# Design review: a minibinder against a DUF3850 protein

The binder covered a patch of aromatic and aliphatic side chains on the strands and loops of a DUF3850 domain-containing protein from Bacillota, with a helix and several charged residues at its margins. The starting design, a 71-residue minibinder, met this surface mainly with its second and third helices.

Target sequence: MKVHHLKIKQVFFLAKLQGVKPFEIRKNDRDFQIGDMLVLHELDDYEKETGRTITQVINYVFEESEYLQKGYVIISGEMIGMQLSKD

Starting binder sequence: QLIAEKERERLLKQSKAVPEAIIAAGGGSEDEETKEAKIILDVLEKIAKKKNNAKGDHVLRMFSKYFSSLQ

Folding the sequences together gives this model.
Amino acid sequence: MKVHHLKIKQVFFLAKLQGVKPFEIRKNDRDFQIGDMLVLHELDDYEKETGRTITQVINYVFEESEYLQKGYVIISGEMIGMQLSKD
Amino acid sequence: QLIAEKERERLLKQSKAVPEAIIAAGGGSEDEETKEAKIILDVLEKIAKKKNNAKGDHVLRMFSKYFSSLQ
Repeated sequence: MKVHHLKIKQVFFLAKLQGVKPFEIRKNDRDFQIGDMLVLHELDDYEKETGRTITQVINYVFEESEYLQKGYVIISGEMIGMQLSKD
Repeated sequence: QLIAEKERERLLKQSKAVPEAIIAAGGGSEDEETKEAKIILDVLEKIAKKKNNAKGDHVLRMFSKYFSSLQ
């Protein structure tokens, strides 16, 4: 099991908290596998980490070259935790 | 589970509209939202050209759910 740390813009972070964006489209520059963890770090408008995170377990990996351009992967996961900053 | 052909055509049409609008508004921009929209649109066009199958339909449902929420 690997842990992948990714950065995500605030608008998409909020969409994930609301459960409406179940996927990530990323460069396939690491070995994403089912059962790995994603830790998504929220970025503010200045591309700085806010300290808020969402943790997901990958349950779907899509790398079909007939559909998806080379070098990219579509991944989705089940949210298992979050660290939300105090407001 | 495969999506019925009429429903599949509806979801494809619906799912393309938002990425097309994002690309048009971006004016050739290289930002992450525009890059994602182009990738999604390319996937949707390839799904539309092939007979329905479980892999394509799963991805179509994910995109359709997301884009319908952005209304």

Every structure and binding effect described here was computed, not measured. Each candidate carried one mutation in the binder and was compared with the template, the best design up to that point.

## Isoleucine 39 to leucine

Ile39, in the binder's second helix, packed against the target's Ile25 and Tyr72. In the model, leucine left binding no better or worse, and the template stayed. Leu39 kept both partners and reached the target's Gln69, suggesting that either branched shape fitted.

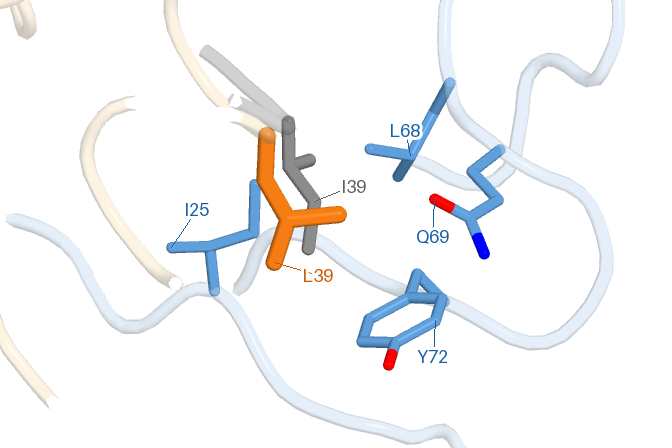
Isoleucine 39 to leucine, with the old side chain gray, the new one orange, and the target's Ile25, Leu68, Gln69 and Tyr72 blue. Dashes in these pictures mark polar contacts in a single prediction; the description keeps to bonds found in a majority of the models.

## Histidine 58 to phenylalanine

His58, in the third helix, lay against the target's Tyr60. With phenylalanine, predicted affinity was on a par with the template, which was retained. The new ring met the same tyrosine, so histidine's polar nitrogens probably mattered little.

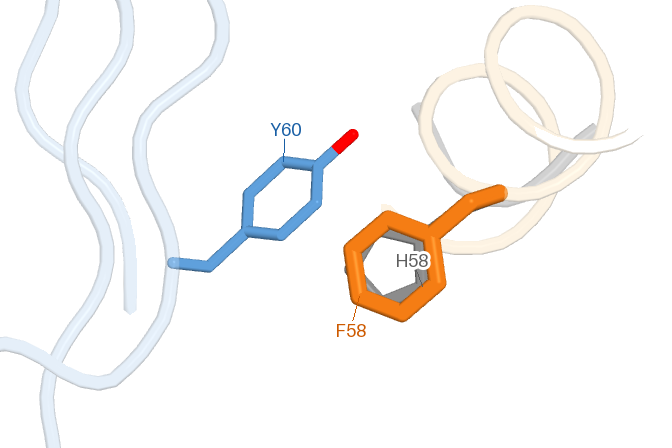
Histidine 58 to phenylalanine, beside the target's Tyr60.

## Lysine 46 to methionine

Lys46, in the second helix, rested on the target's Tyr67. The methionine variant's modelled grip neither tightened nor loosened, and it was set aside. Met46 touched the target's Glu66 as well as Tyr67, while nearby contacts came and went. The positive charge appeared dispensable.

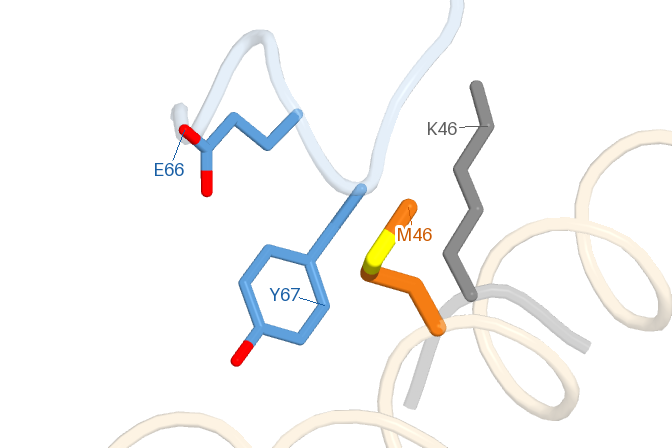
Lysine 46 to methionine, with the target's Glu66 and Tyr67.

## Tyrosine 66 to valine

The binder's Tyr66, in the third helix, packed against the target's Lys21 and Phe23. The model suggested that valine greatly loosened binding, and the mutation was dropped. No reliable bound arrangement emerged, so new contacts could not be assessed. Valine probably could not replace the ring's broad surface, and it also suits helices less well.

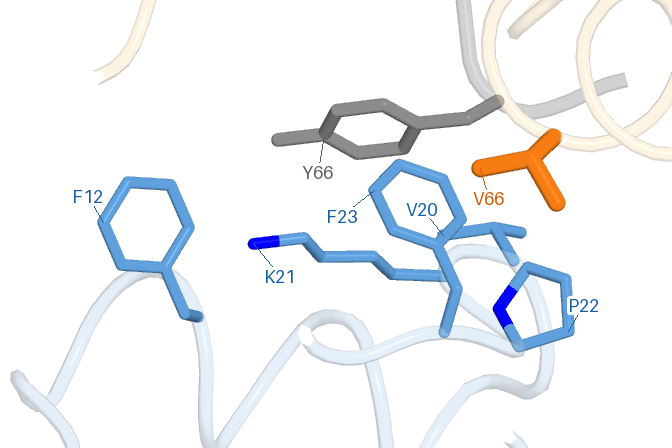
Tyrosine 66 to valine, laid onto the earlier design's pose, with the target's Phe12, Val20, Lys21, Pro22 and Phe23.

## Isoleucine 47 to methionine

Ile47, late in the second helix, contacted the target's Tyr67. The computed outcome for methionine was positive for binding, and this candidate became the template. Met47 kept that contact. Elsewhere, the binder's Lys55 gained packing on the target's Phe62 and a backbone hydrogen bond with its Tyr60, while the binder's Lys65 bonded to the backbone of the target's Gly19. The flexible, unbranched side chain may have let the helices settle more closely.

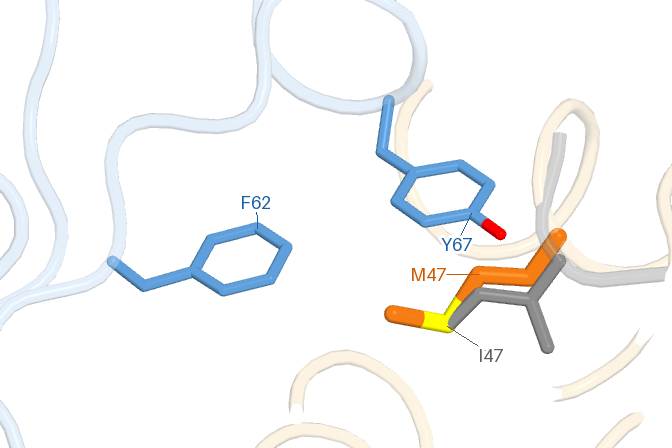
Isoleucine 47 to methionine, near the target's Phe62 and Tyr67.

## Asparagine 53 to serine

Asn53, in the loop between the binding helices, hydrogen-bonded to the target's Tyr67. Serine appeared to leave modelled binding unchanged and was not adopted. The shorter side chain only grazed the tyrosine, implying that the bond had contributed little.

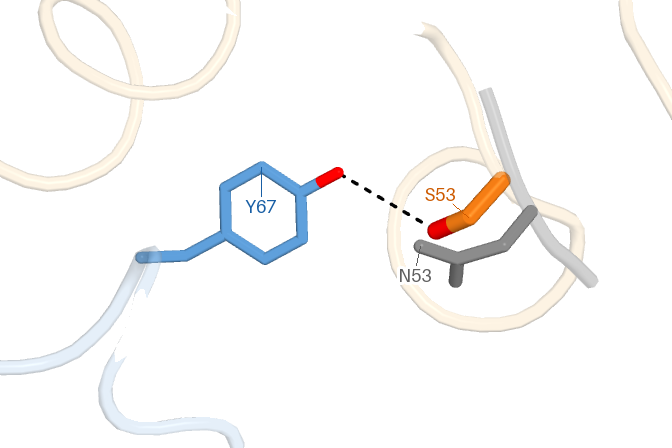
Asparagine 53 to serine, beside the target's Tyr67.

## Lysine 46 to arginine

The template's Lys46 still leaned on the target's Tyr67. Arginine gave about the same predicted affinity, so lysine stayed. Arg46 kept the contact; like lysine and methionine, it offered a long chain to lay on the ring, which was perhaps enough.

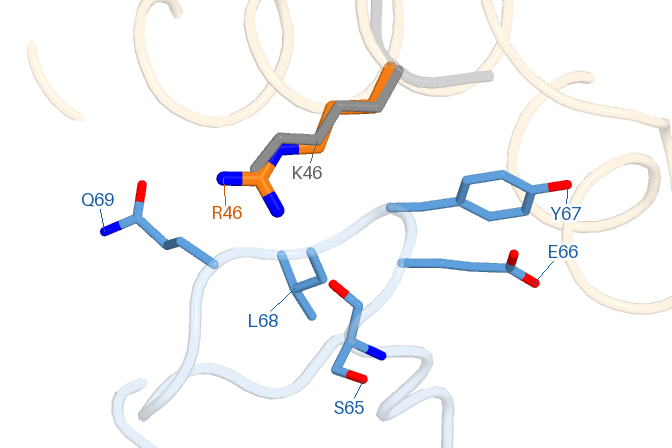
Lysine 46 to arginine, along the target's loop from Ser65 to Gln69.

## Glutamate 33 to glutamine

Glu33, early in the second helix, packed on the target's Phe12. With glutamine the predicted grip held steady, and the template stood. Gln33 also touched the target's Val11, but neither this nor the lost charge seemed to matter.

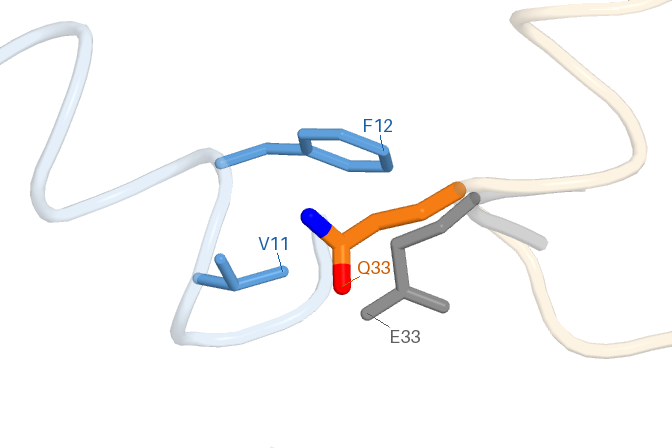
Glutamate 33 to glutamine, with the target's Val11 and Phe12.

## Glutamate 32 to glutamine

Glu32, in the same helix, lay against the target's Lys9. The modelled complex indicated that glutamine did not change binding, and it was not kept. Gln32 merely brushed the target's Lys9 and Phe12, suggesting that this edge bore little load.

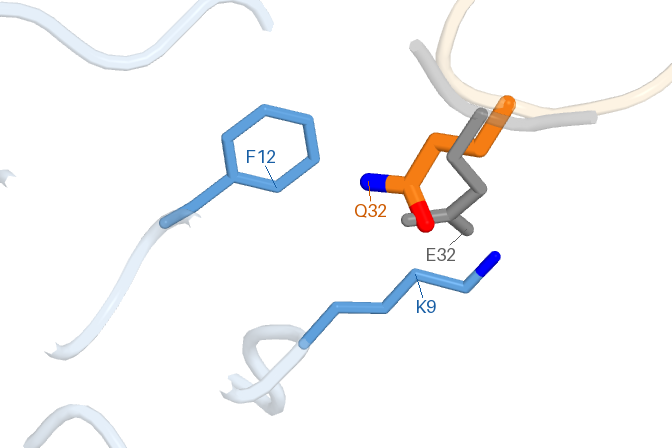
Glutamate 32 to glutamine, near the target's Lys9 and Phe12.

## Glutamate 36 to serine

Glu36, in the second helix, touched the target's Phe12 and formed a salt bridge with its Lys21. The computed result for serine was flat, leaving the template in place. Ser36 lost both interactions and scarcely reached the target's Ile25. Water competes for exposed charges, which may explain why the bridge was expendable.

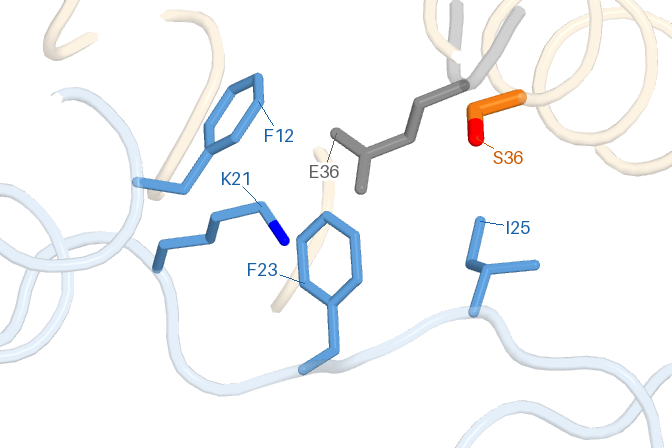
Glutamate 36 to serine, with the target's Phe12, Lys21, Phe23 and Ile25.

## Glycine 56 to alanine

Gly56, early in the third helix, made only glancing contact with the target's Phe62. In the model, alanine made the design better at binding, and it joined Met47 in the template. Ala56 packed on the target's Tyr67. Its methyl group plausibly filled a small gap, and alanine also stabilizes helices better than glycine.

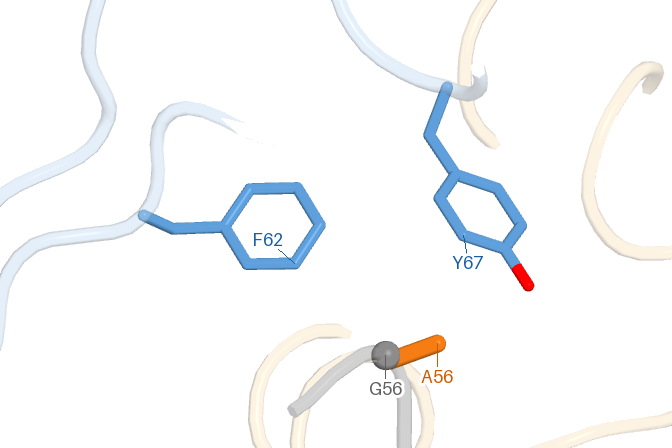
Glycine 56 to alanine, with the target's Phe62 and Tyr67.

## Phenylalanine 63 to tyrosine

Phe63, in the third helix, sat against the target's Phe23, Ile25 and Ile74. Tyrosine brought a large loss in predicted affinity and was rejected. Of those partners Tyr63 kept only Phe23, and the binder's Lys65 lost its bond to the target's Gly19. The added hydroxyl probably found neither room nor a polar partner among these hydrophobic side chains.

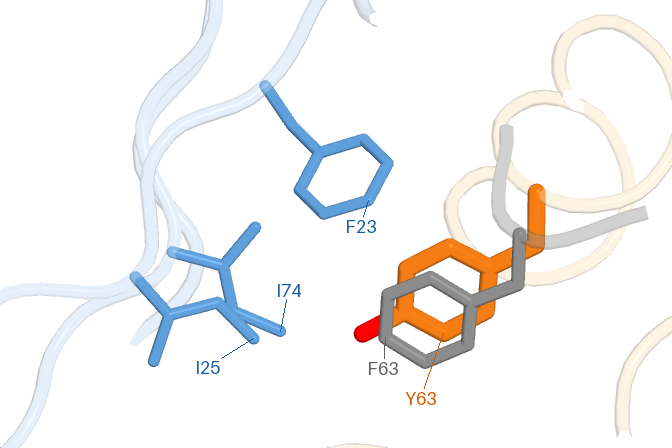
Phenylalanine 63 to tyrosine, with the target's Phe23, Ile25 and Ile74.

## Methionine 62 to leucine

Met62, in the third helix, spanned the target's Pro22, Phe23 and Tyr60. Leucine's computed grip was neither firmer nor weaker, so methionine remained. Leu62 no longer reached Tyr60 but still covered Pro22 and Phe23, which apparently sufficed.

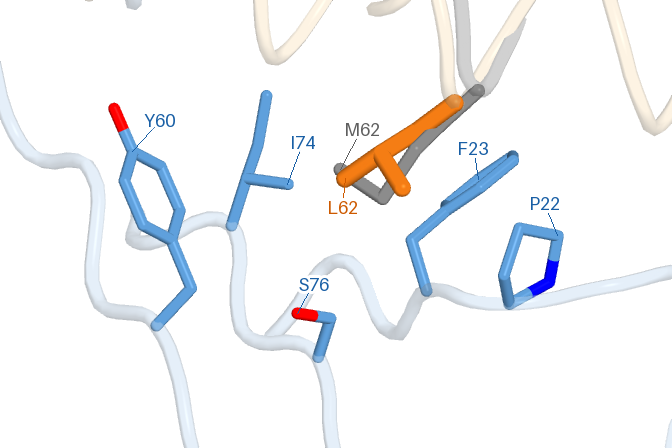
Methionine 62 to leucine, with the target's Pro22, Phe23, Tyr60, Ile74 and Ser76.

## Alanine 56 to leucine

The template's Ala56 packed on the target's Tyr67. The model suggested that leucine loosened binding, and alanine was retained. Leu56 touched the target's Phe62 as well as Tyr67, and the binder's Lys50 gained a salt bridge with the target's Glu66. However, the binder's Val43 and Met47 both lost contact with Tyr67, so the extra bulk probably wedged them away.

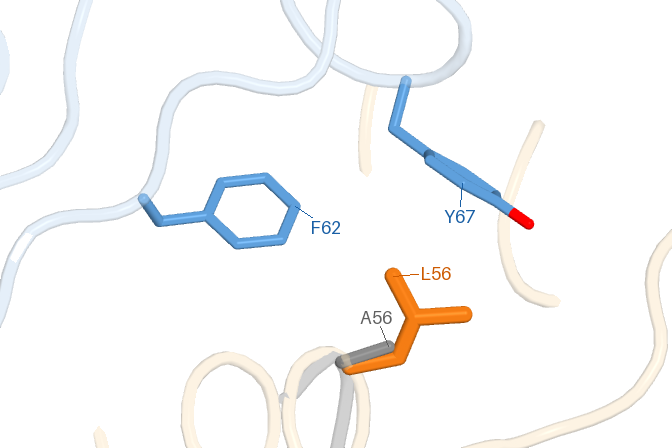
Alanine 56 to leucine, with the target's Phe62 and Tyr67.

## Glutamate 32 to alanine

The binder's Glu32 still rested on the target's Lys9. The computed outcome for alanine was neutral, and the template was unchanged. Ala32 kept that contact, another sign that neither length nor charge was needed here.

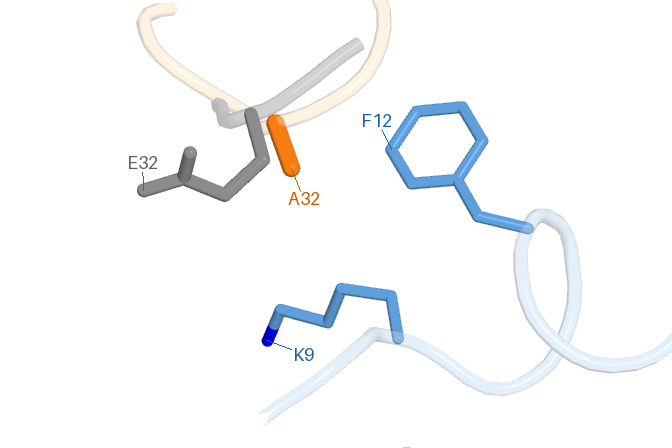
Glutamate 32 to alanine, near the target's Lys9 and Phe12.

## Proline 19 to valine

Pro19, in the binder's first helix, had no persistent contact with the target. Valine appeared to improve modelled binding and entered the template. Val19 made no steady contact either, so the interface did not explain the gain. Restoring the backbone amide hydrogen that proline lacks may have steadied the binder's fold.

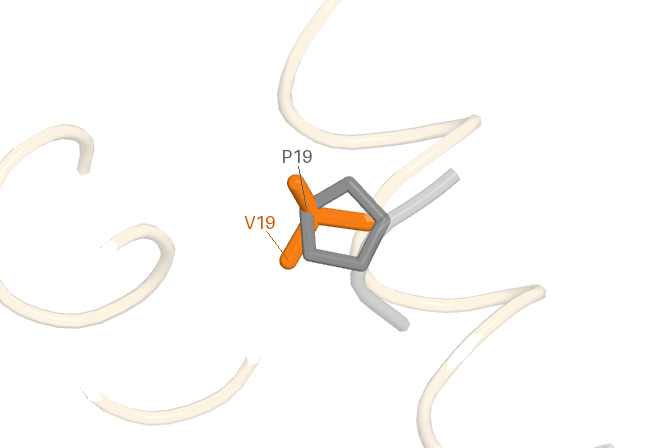
Proline 19 to valine, with no target residue close enough to be drawn.

## Isoleucine 40 to leucine

Ile40, in the second helix, packed against the target's Phe23 and Ile25. With leucine, predicted affinity fell below the template's, and the mutation was discarded. Leu40 kept both partners, while the binder's Met62 lost the target's Tyr60 and its Glu36 gained the target's Ile25. These shifts gave no clear explanation; isoleucine's branching may simply have fitted better.

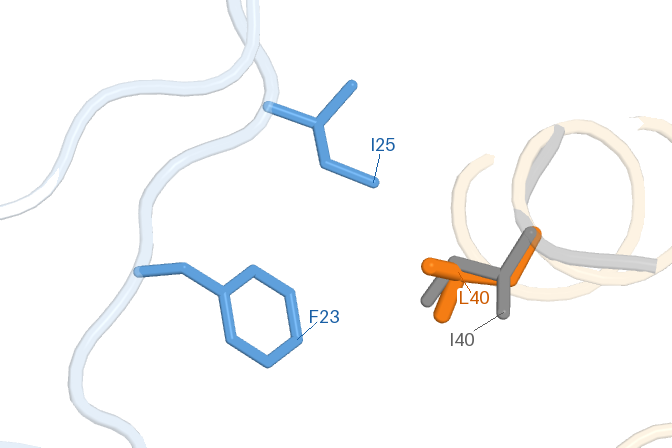
Isoleucine 40 to leucine, against the target's Phe23 and Ile25.

## Glutamate 32 to aspartate

Glu32 packed on the target's Lys9 without a salt bridge. The aspartate variant's predicted grip matched the template's, and it was not carried forward. Asp32 did form the bridge, but charge pairing at this edge seemed to add little.

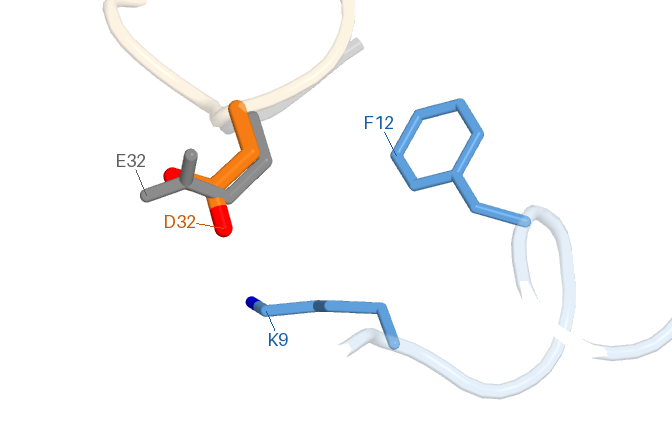
Glutamate 32 to aspartate, near the target's Lys9 and Phe12.

## Methionine 62 to leucine, with valine 19 present

In the updated template, Met62 still contacted the target's Pro22, Phe23 and Tyr60. The modelled complex again showed no change in binding with leucine, and methionine stayed. Leu62 lost Tyr60 as before, and the binder's Tyr66 lost a backbone hydrogen bond with the target's Val20. Neither appeared essential.

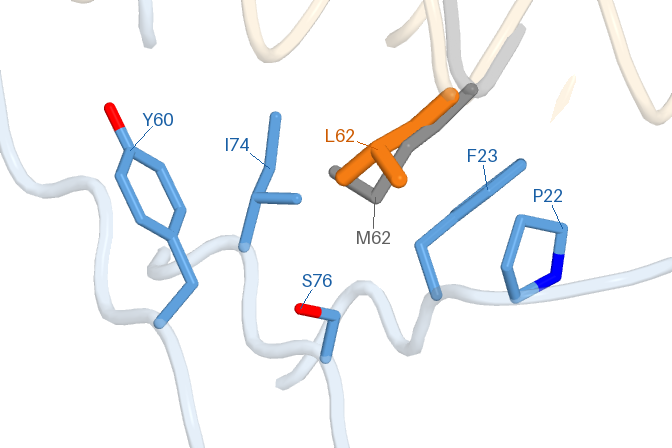
Methionine 62 to leucine in the updated template, with the target's Pro22, Phe23, Tyr60, Ile74 and Ser76.

## The final design

The best design combined isoleucine 47 to methionine, glycine 56 to alanine and proline 19 to valine. It was predicted to bind far better than the starting design, and its interface was modelled with confidence.

Final binder sequence: QLIAEKERERLLKQSKAVVEAIIAAGGGSEDEETKEAKIILDVLEKMAKKKNNAKADHVLRMFSKYFSSLQ

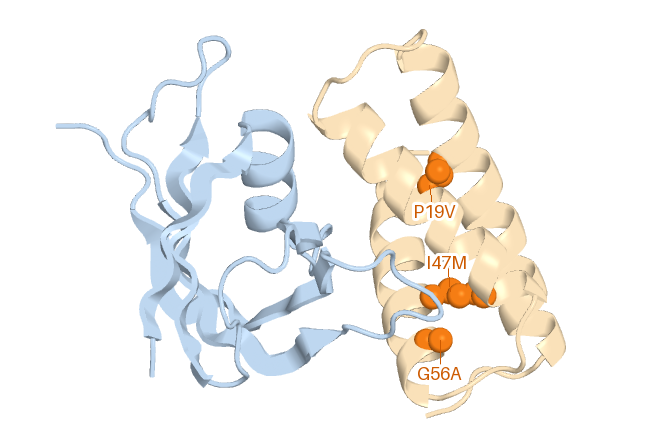
The final complex, with the target pale blue, the binder pale orange, and side chains that differ from the start as orange spheres.

## What this target wants from a binder

The predictions favored close hydrophobic packing around the target's Phe23, Ile25 and Ile74, with phenylalanine at binder position 63, isoleucine at 40 and the large tyrosine ring at 66. Around the target's Tyr67, they favored flexible methionine at binder position 47 and a side chain as small as alanine at 56. Away from the interface, valine was preferred to proline at 19.

Binder positions 39, 58 and 62 accepted the hydrophobic substitutes tried. Positions 32, 33, 36, 46 and 53 were also tolerant, and making or breaking polar contacts there barely moved predicted binding. The changes the predictions argued against were a hydroxyl at 63, a small side chain such as valine at 66, and leucine at either 40 or 56.